The binder covers an exposed β-strand and the neighboring loops of a TonB C-terminal domain-containing protein from Psychrobacter. It is a 75-residue minibinder that pairs one of its own strands with the target strand through backbone hydrogen bonds. All structures and outcomes described here come from computational predictions assessed at the interface, and none is measured.

Target sequence: MTKKLLPLALLFAFMTGCQSLPQREPVIVPPKVMRSVDFTIPSRVSRRVSRGESLDLVLKLYVNKNGTVDKVSIQKSSGNRHLDRNAIIQARKMIFHAATKDSKFIESTVMLPIVYKMLRDDMPH

Starting binder sequence: DEEYYFLSDEEIEELLKKAEKEEPIKKEDGSIIYELEYKVERNGKIVYNFIRIIFFPDGILSYAMLPTPEEEENQ

Backbone model:
């Protein structure tokens, strides 16, 4: 008589696999703004902003190793194409200290939230 | 996610109070610019560490939250 035993515990016993730990994680330093821009609001847009209303957008900036912006895309639109386009044009003029990986400059991306809000009368000025 | 990228009304109020204590840059068009350190934390991580604020003469505030090194390390 032959007994067929398949210990189900074998599936759990292999959990102790030899793991080779990776080398130290590289040091990533994100990009830092060196020269900002004003993100001026186009007059055709500002004339349409009601009190208490806000327009907001998120840009995605592609920053090269030299700290200049190669490309800008819209992550979240403001809902106003003139505002979005003007923000893109201005964002391309920003200058960064580029990101580093183990002290070497690398390409990176930056998320840049921008908000335009009509001030209340009681806001500081 | 909107909460991730943008400030709450309470955070905006705090930001504006901090700005009152700073020296602004005044532009020829009447705009007033503040650049200040303001840490924005989301999901236990600092995602922004610097804010540029502009008060335009037409009563519009703008701000951009500038990226900074994320400090996600736990002890």
């Amino acid at each position: 008589m032959t007994k067929k035993l398949l210990p189900l515990a074998l599936l759990f016993a292999f959990m102790t696999g030899c793991q080779s730990l990776p080398q130290r994680e590289p040091v990533i330093v994100p990009p830092k703004v060196m020269r900002s821009v004003d993100f001026t609001i186009p007059s055709r847009v500002s004339r349409r902003v009601s009190r208490g209303e806000s327009l907001d957008l998120v840009l995605k900036l592609y920053v090269n190793k030299n700290g200049t912006v190669d490309k800008v895309s819209i992550q979240k639109s403001s809902g106003n194409r003139h505002l979005d386009r003007n923000a893109i044009i201005q964002a391309r003029k920003m200058i960064f200290h580029a990101a580093t990986k183990d002290s070497k400059f690398i390409e990176s991306t930056v998320m840049l939230p921008i908000v335009y809000k009509m001030l209340r009368d009681d806001m500081p000025h | 996610d909107e909460e991730y990228y943008f400030l709450s009304d309470e955070e905006i109020e705090e930001l504006l109070k901090k700005a009152e204590k700073e020296e602004p840059i005044k532009k020829e068009d009447g705009s007033i610019i503040y650049e200040l350190e303001y840490k924005v934390e989301r999901n236990g991580k600092i995602v922004y560490n610097f804010i540029r604020i502009i008060f335009f003469p037409d009563g519009i505030l703008s701000y951009a939250m500038l990226p900074t090194p994320e400090e996600e390390e736990n002890q």

In the starting design, binder G59, L61, Y63 and M65 pair with target L119, K117, V115 and P113, respectively. Each candidate makes replacements in the working design, the best binder so far.

R52K+F56R+I60T, compared with the starting design, is predicted to reduce affinity sharply. Originally, binder R52 forms a salt bridge with target D38, F56 rests on target T40, and I60 sits against target V49, Y116 and M118. The candidate cannot be placed reliably, so its contacts are unknown. Exchanging hydrophobic side chains for polar ones is a plausible cause.

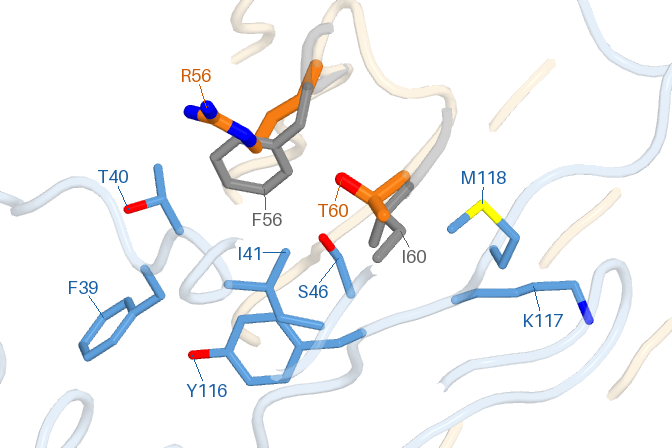
I60T and F56R near target T40, Y116 and M118, with old side chains gray, new ones orange and target residues blue. In every panel, a dashed line is a polar contact in that particular model; the text goes by what most predictions agree on, which may be fewer bonds.

Consider F55P+M65Y. Predicted affinity is lowered relative to the working design. Binder position 55 loses its packing on target L119, and position 65 gives up its backbone hydrogen bond and packing with target P113, only grazing target L112 in a shifted pose. Proline generally suits strands poorly, so either replacement may disturb the sheet.

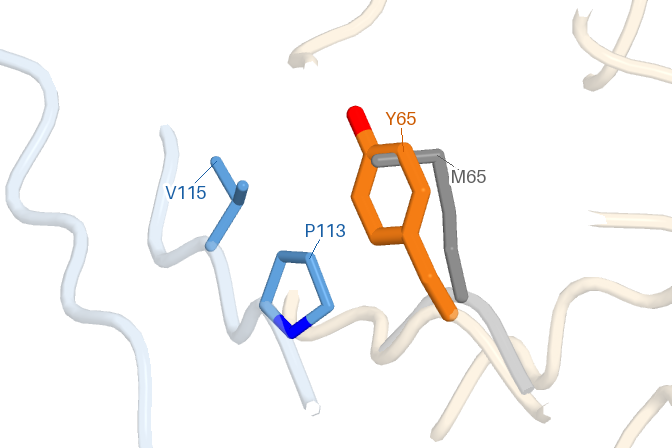
M65Y beside target P113 and V115.

For F55V+F56Y+P67Y, the predicted effect on binding is favorable, and this becomes the working design. Binder Y56 packs against target I41 and hydrogen bonds to its backbone, whereas F56 lay on target T40. Binder Y67 has the backbone NH that proline lacks and pairs with target M111, apparently extending the shared sheet. Binder V55 keeps little contact with target L119, but binder D9 gains salt bridges to target K117 and R120. The individual contributions are not separated.

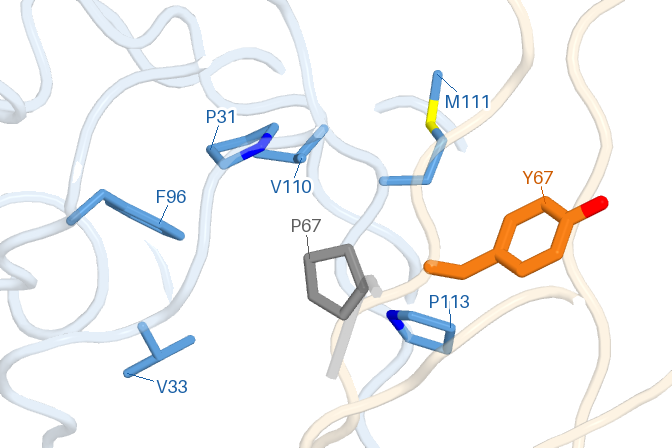
P67Y among target V110, M111 and P113.

In the S62A+M65G candidate, modelled binding is much weaker than in the working design. Binder S62 had hydrogen bonded to the backbone of target F39 and packed on target Y116, while binder M65 paired with target P113. The pose moves and both new residues make only glancing contact. The flexibility of glycine may loosen the paired strand.

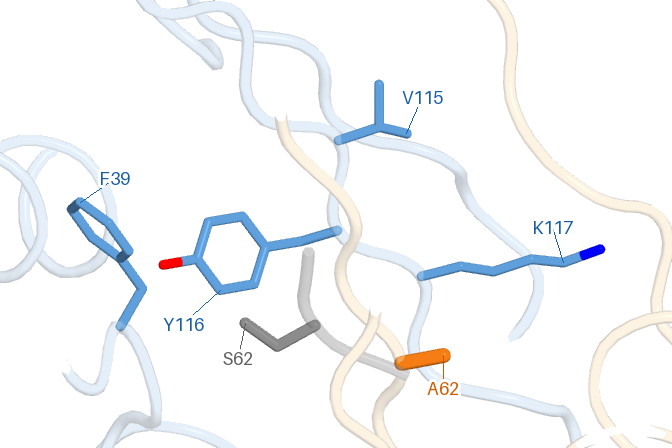
S62A beside target F39, V115 and Y116.

Our model suggests that L61D+Y63K severely hinders recognition of the target. Binder L61 and Y63 had paired with target K117 and V115, and no dependable pose emerges after their replacement. Although the pairing uses backbone atoms, side chains probably support it: aspartate is a poor strand former, and lysine cannot reproduce aromatic packing on target V115.

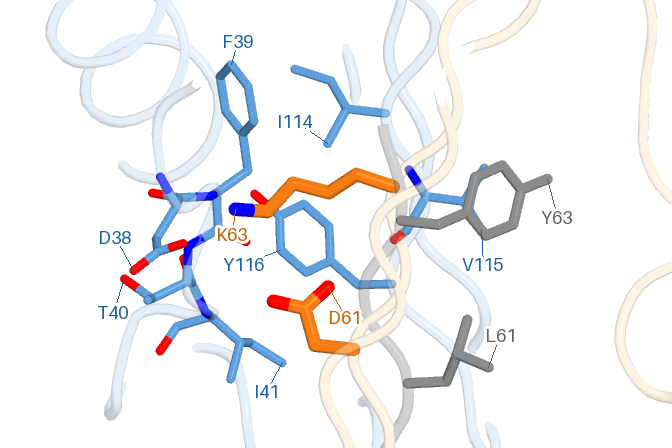
Y63K and L61D, laid onto the earlier design's pose, near target F39, V115 and Y116.

With Y4F+L16F on the binder, predicted affinity decreases greatly. Binder F16 contacts target L119 as leucine did, but F4 no longer holds the tyrosine's place on target V58 and P113. A rearranged N-terminal loop may contribute, though these modest changes hardly explain so large a loss.

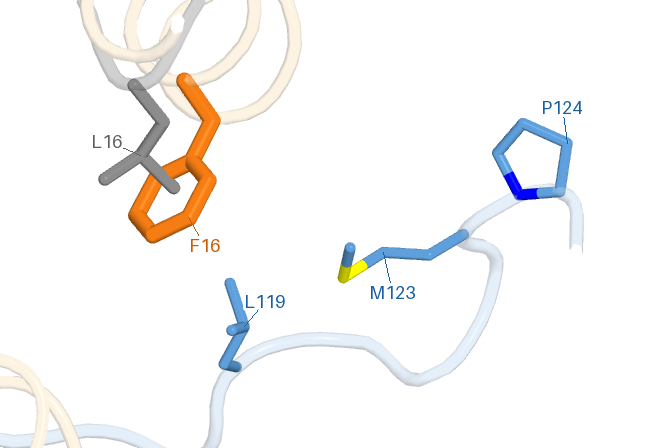
L16F near target L119, M123 and P124.

I60L+S62A+A64S is predicted to enhance affinity, and all three replacements are carried forward. Binder L60 keeps target M118 and trades target I41, S46 and V49 for Y116. Binder A62 loses the hydrogen bond to target F39 but stays on target Y116, and binder S64 contacts target F39 and I114 in place of F39 and L112. Elsewhere, binder Y5 gains a hydrogen bond to target D56. Alanine is therefore acceptable at position 62, which casts suspicion on M65G in the earlier pair.

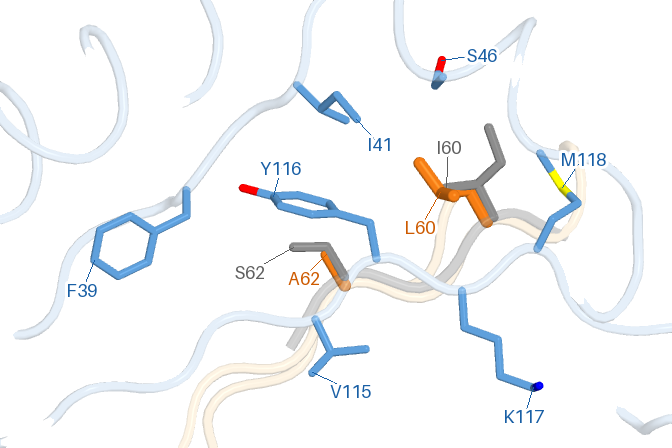
I60L and S62A beside target F39, Y116 and M118.

Consider D9E+L60S. Computed affinity falls far below that of the working design. Binder E9 retains the salt bridge to target K117 but loses target R120 and M123, so conserving charge does not conserve contacts. Binder S60 still meets target M118 but leaves target Y116, probably because serine offers too little nonpolar surface.

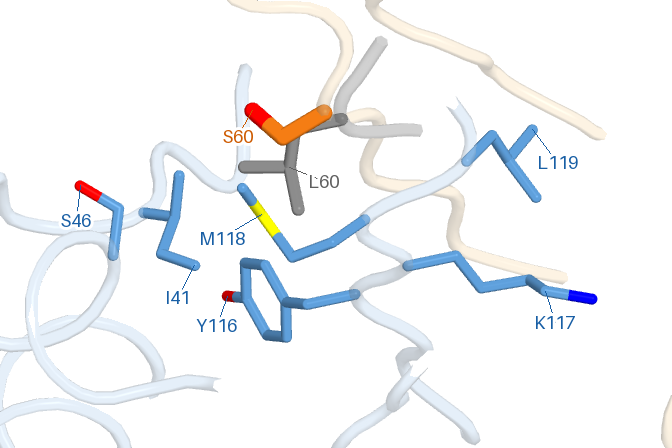
L60S among target I41, Y116 and M118.

The prediction for F50L+M65S+E71K is strongly unfavorable. Binder L50 still touches target V33, S65 still pairs with target P113, and position 71 has no lasting contact in either form. Binder Y5 loses target D56 and V58 while binder Y4 moves in. The contacts at the replaced positions do not account for the outcome.

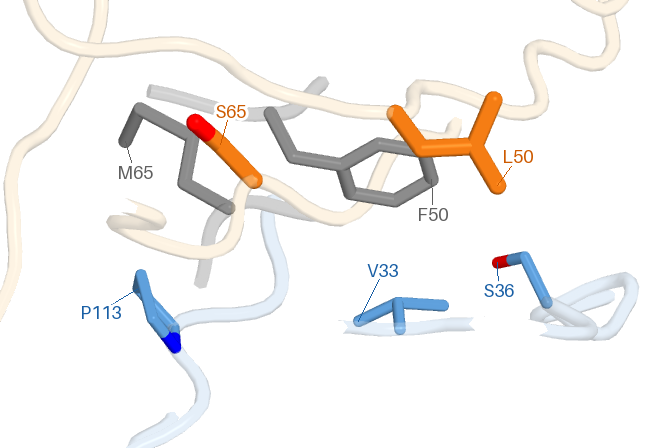
M65S and F50L with target V33, S36 and P113.

In the D1E+K21N candidate, binding is expected to be much weaker than in the working design. Neither the binder's first residue nor helical position 21 engages the target steadily, before or after. Binder Y5 loses contact with target D56 and V115, so any effect appears indirect.

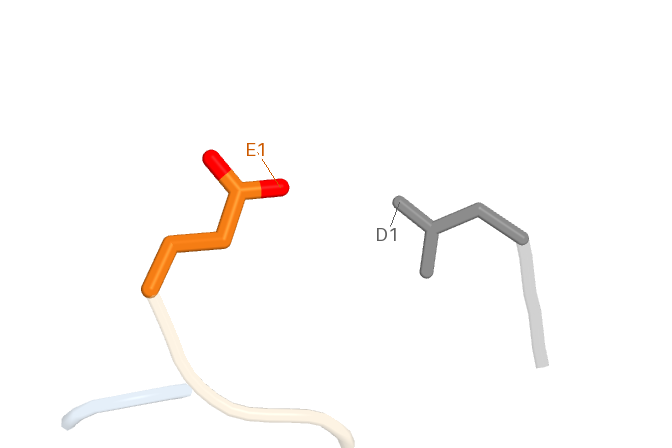
D1E, with the old binder laid onto the new pose and no target residue close enough to draw.

Our model suggests that D1E+K26I leaves recognition essentially unchanged, and the working design is retained. Neither position makes a persistent target contact in either form. Tolerance of D1E here points toward K21N as the liability in the preceding candidate, although it is not tested alone.

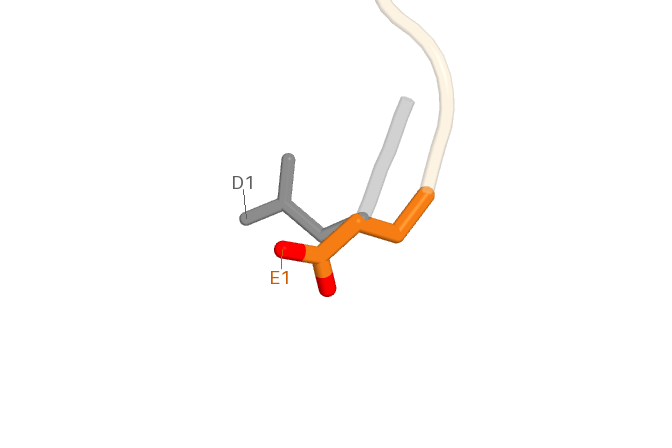
D1E, with no target residue near enough to show.

With K18E+I33V on the binder, predicted affinity increases, giving a new working design. Helical position 18 stays out of steady contact, and strand position 33 only brushes target D38 with either side chain. Elsewhere, binder K27 gains a salt bridge to target D38, and binder F50 and I54 gain packing on target S36 and T40, while binder L60 loses target Y116. The benefit may come from a small resettling of the binder's sheet.

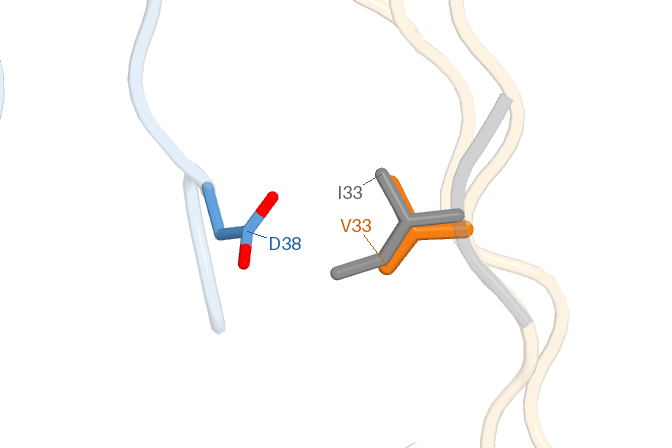
I33V beside target D38.

I12A+P57L+Y67R is predicted to reduce affinity greatly. In the working design, binder I12 lies against target K117, while binder P57 and Y67 now only skim target H125 and P31. The candidate yields no trustworthy pose. Lost helix packing or an altered turn before the pairing strand could be responsible, but the cause is unresolved.

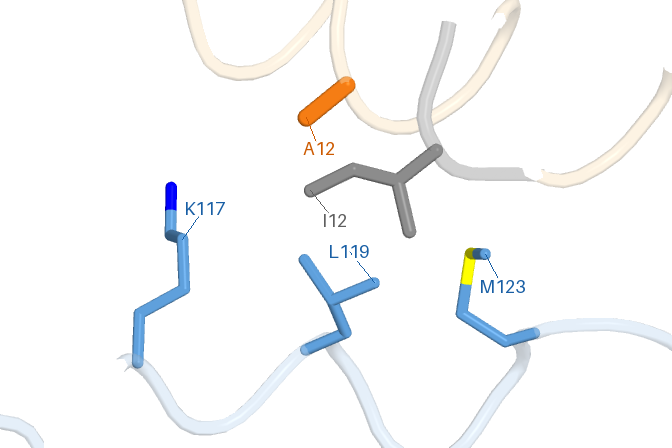
I12A near target K117, L119 and M123.

Consider E13M+A62S+L66F. Modelled affinity is lowered. Binder M13 adds packing on target M123 and P124, S62 restores the hydrogen bond to target F39, and F66 exchanges target V110 for M94. However, binder F50 loses target V33 and S36, and binder I54 loses target T40. The local gains seem to be outweighed by losses along the adjacent binder strand.

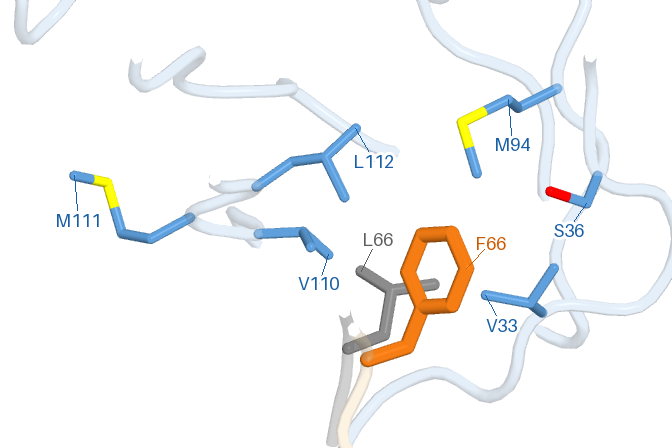
L66F among target V33, M94, V110 and L112.

For A62V+Y63L, the computed effect on binding is strongly unfavorable. The backbone hydrogen bond to target V115 passes from binder position 63 to 62, which leaves target Y116, and binder L63 faces target F39 and I114. This suggests that the strand slips by one residue. In the displaced pose, binder D9 also loses its salt bridge to target R120.

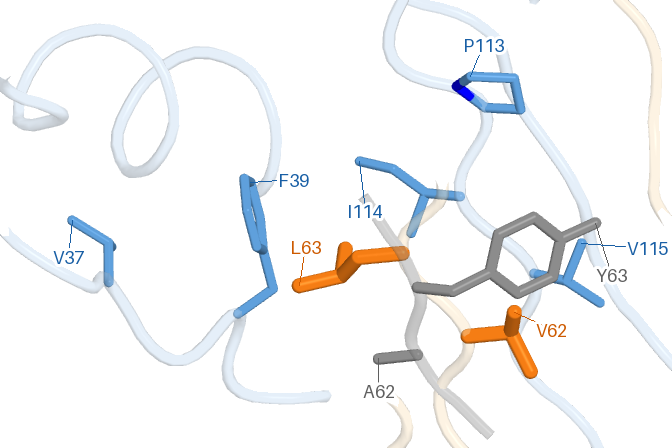
Y63L and A62V near target F39, I114 and V115, with the old binder laid onto the new pose.

In the R52K+L60E candidate, predicted binding is much weaker than in the working design. Binder K52 keeps the salt bridge to target D38 but hydrogen bonds to target S36 instead of the target V37 backbone. Binder E60 retains target I41 and M118 and adds contacts, including a hydrogen bond to target S46. The cost of placing a charge among nonpolar side chains may exceed those gains.

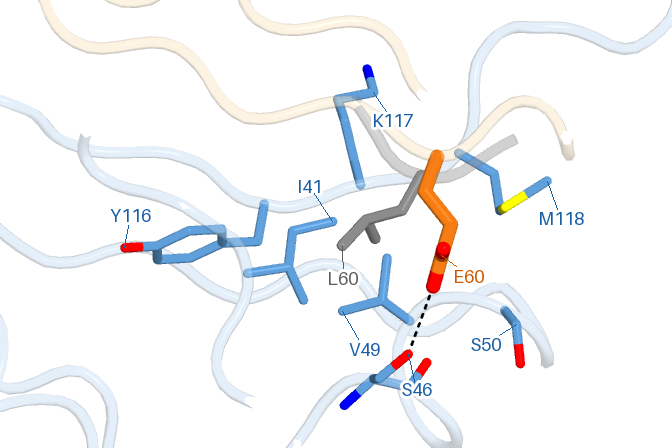
L60E among target I41, S46, V49 and M118.

The best design overall is K18E+I33V+F55V+F56Y+I60L+S62A+A64S+P67Y. It is predicted to bind far better than the starting design, and its interface is modelled with confidence.

Final binder sequence: DEEYYFLSDEEIEELLKEAEKEEPIKKEDGSIVYELEYKVERNGKIVYNFIRIIVYPDGLLAYSMLYTPEEEENQ

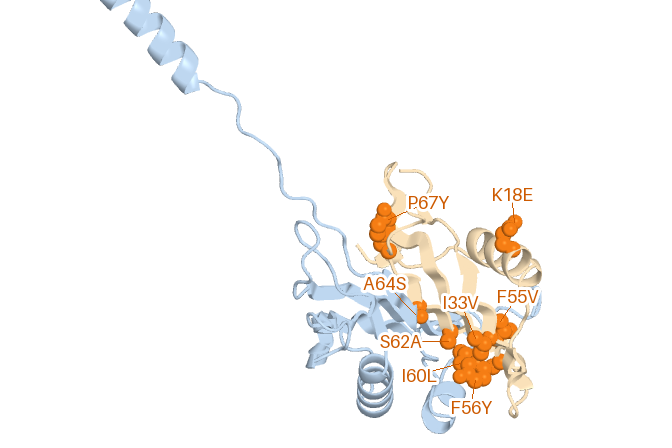
The final complex, with the target pale blue, the binder pale orange and side chains that differ from the start as orange spheres.

The predictions favor a binder strand held in register with target P113 to L119 through binder G59, L61, Y63 and M65. Between these, they favor an aliphatic residue at binder position 60 against target I41 and M118, and small residues at 62 and 64 against target Y116 and F39. Binder L66 continues the nonpolar packing on target V33, V110 and L112. On the adjacent binder strand, the preferred arrangement has arginine at 52 for target V37 and D38, tyrosine at 56 for target I41, and hydrophobic residues at 50 and 54. Binder D9 and K27 supply charges complementary to target K117 and R120, and to target D38, respectively.

The predictions disfavor candidates with polar or charged residues at binder position 60, charges at 61 and 63, lysine at 52, proline at 55, or replacements of Y63 or M65. Because every replacement comes with others, these preferences are inferences from combinations, and positions outside the interface can also change the predicted outcome.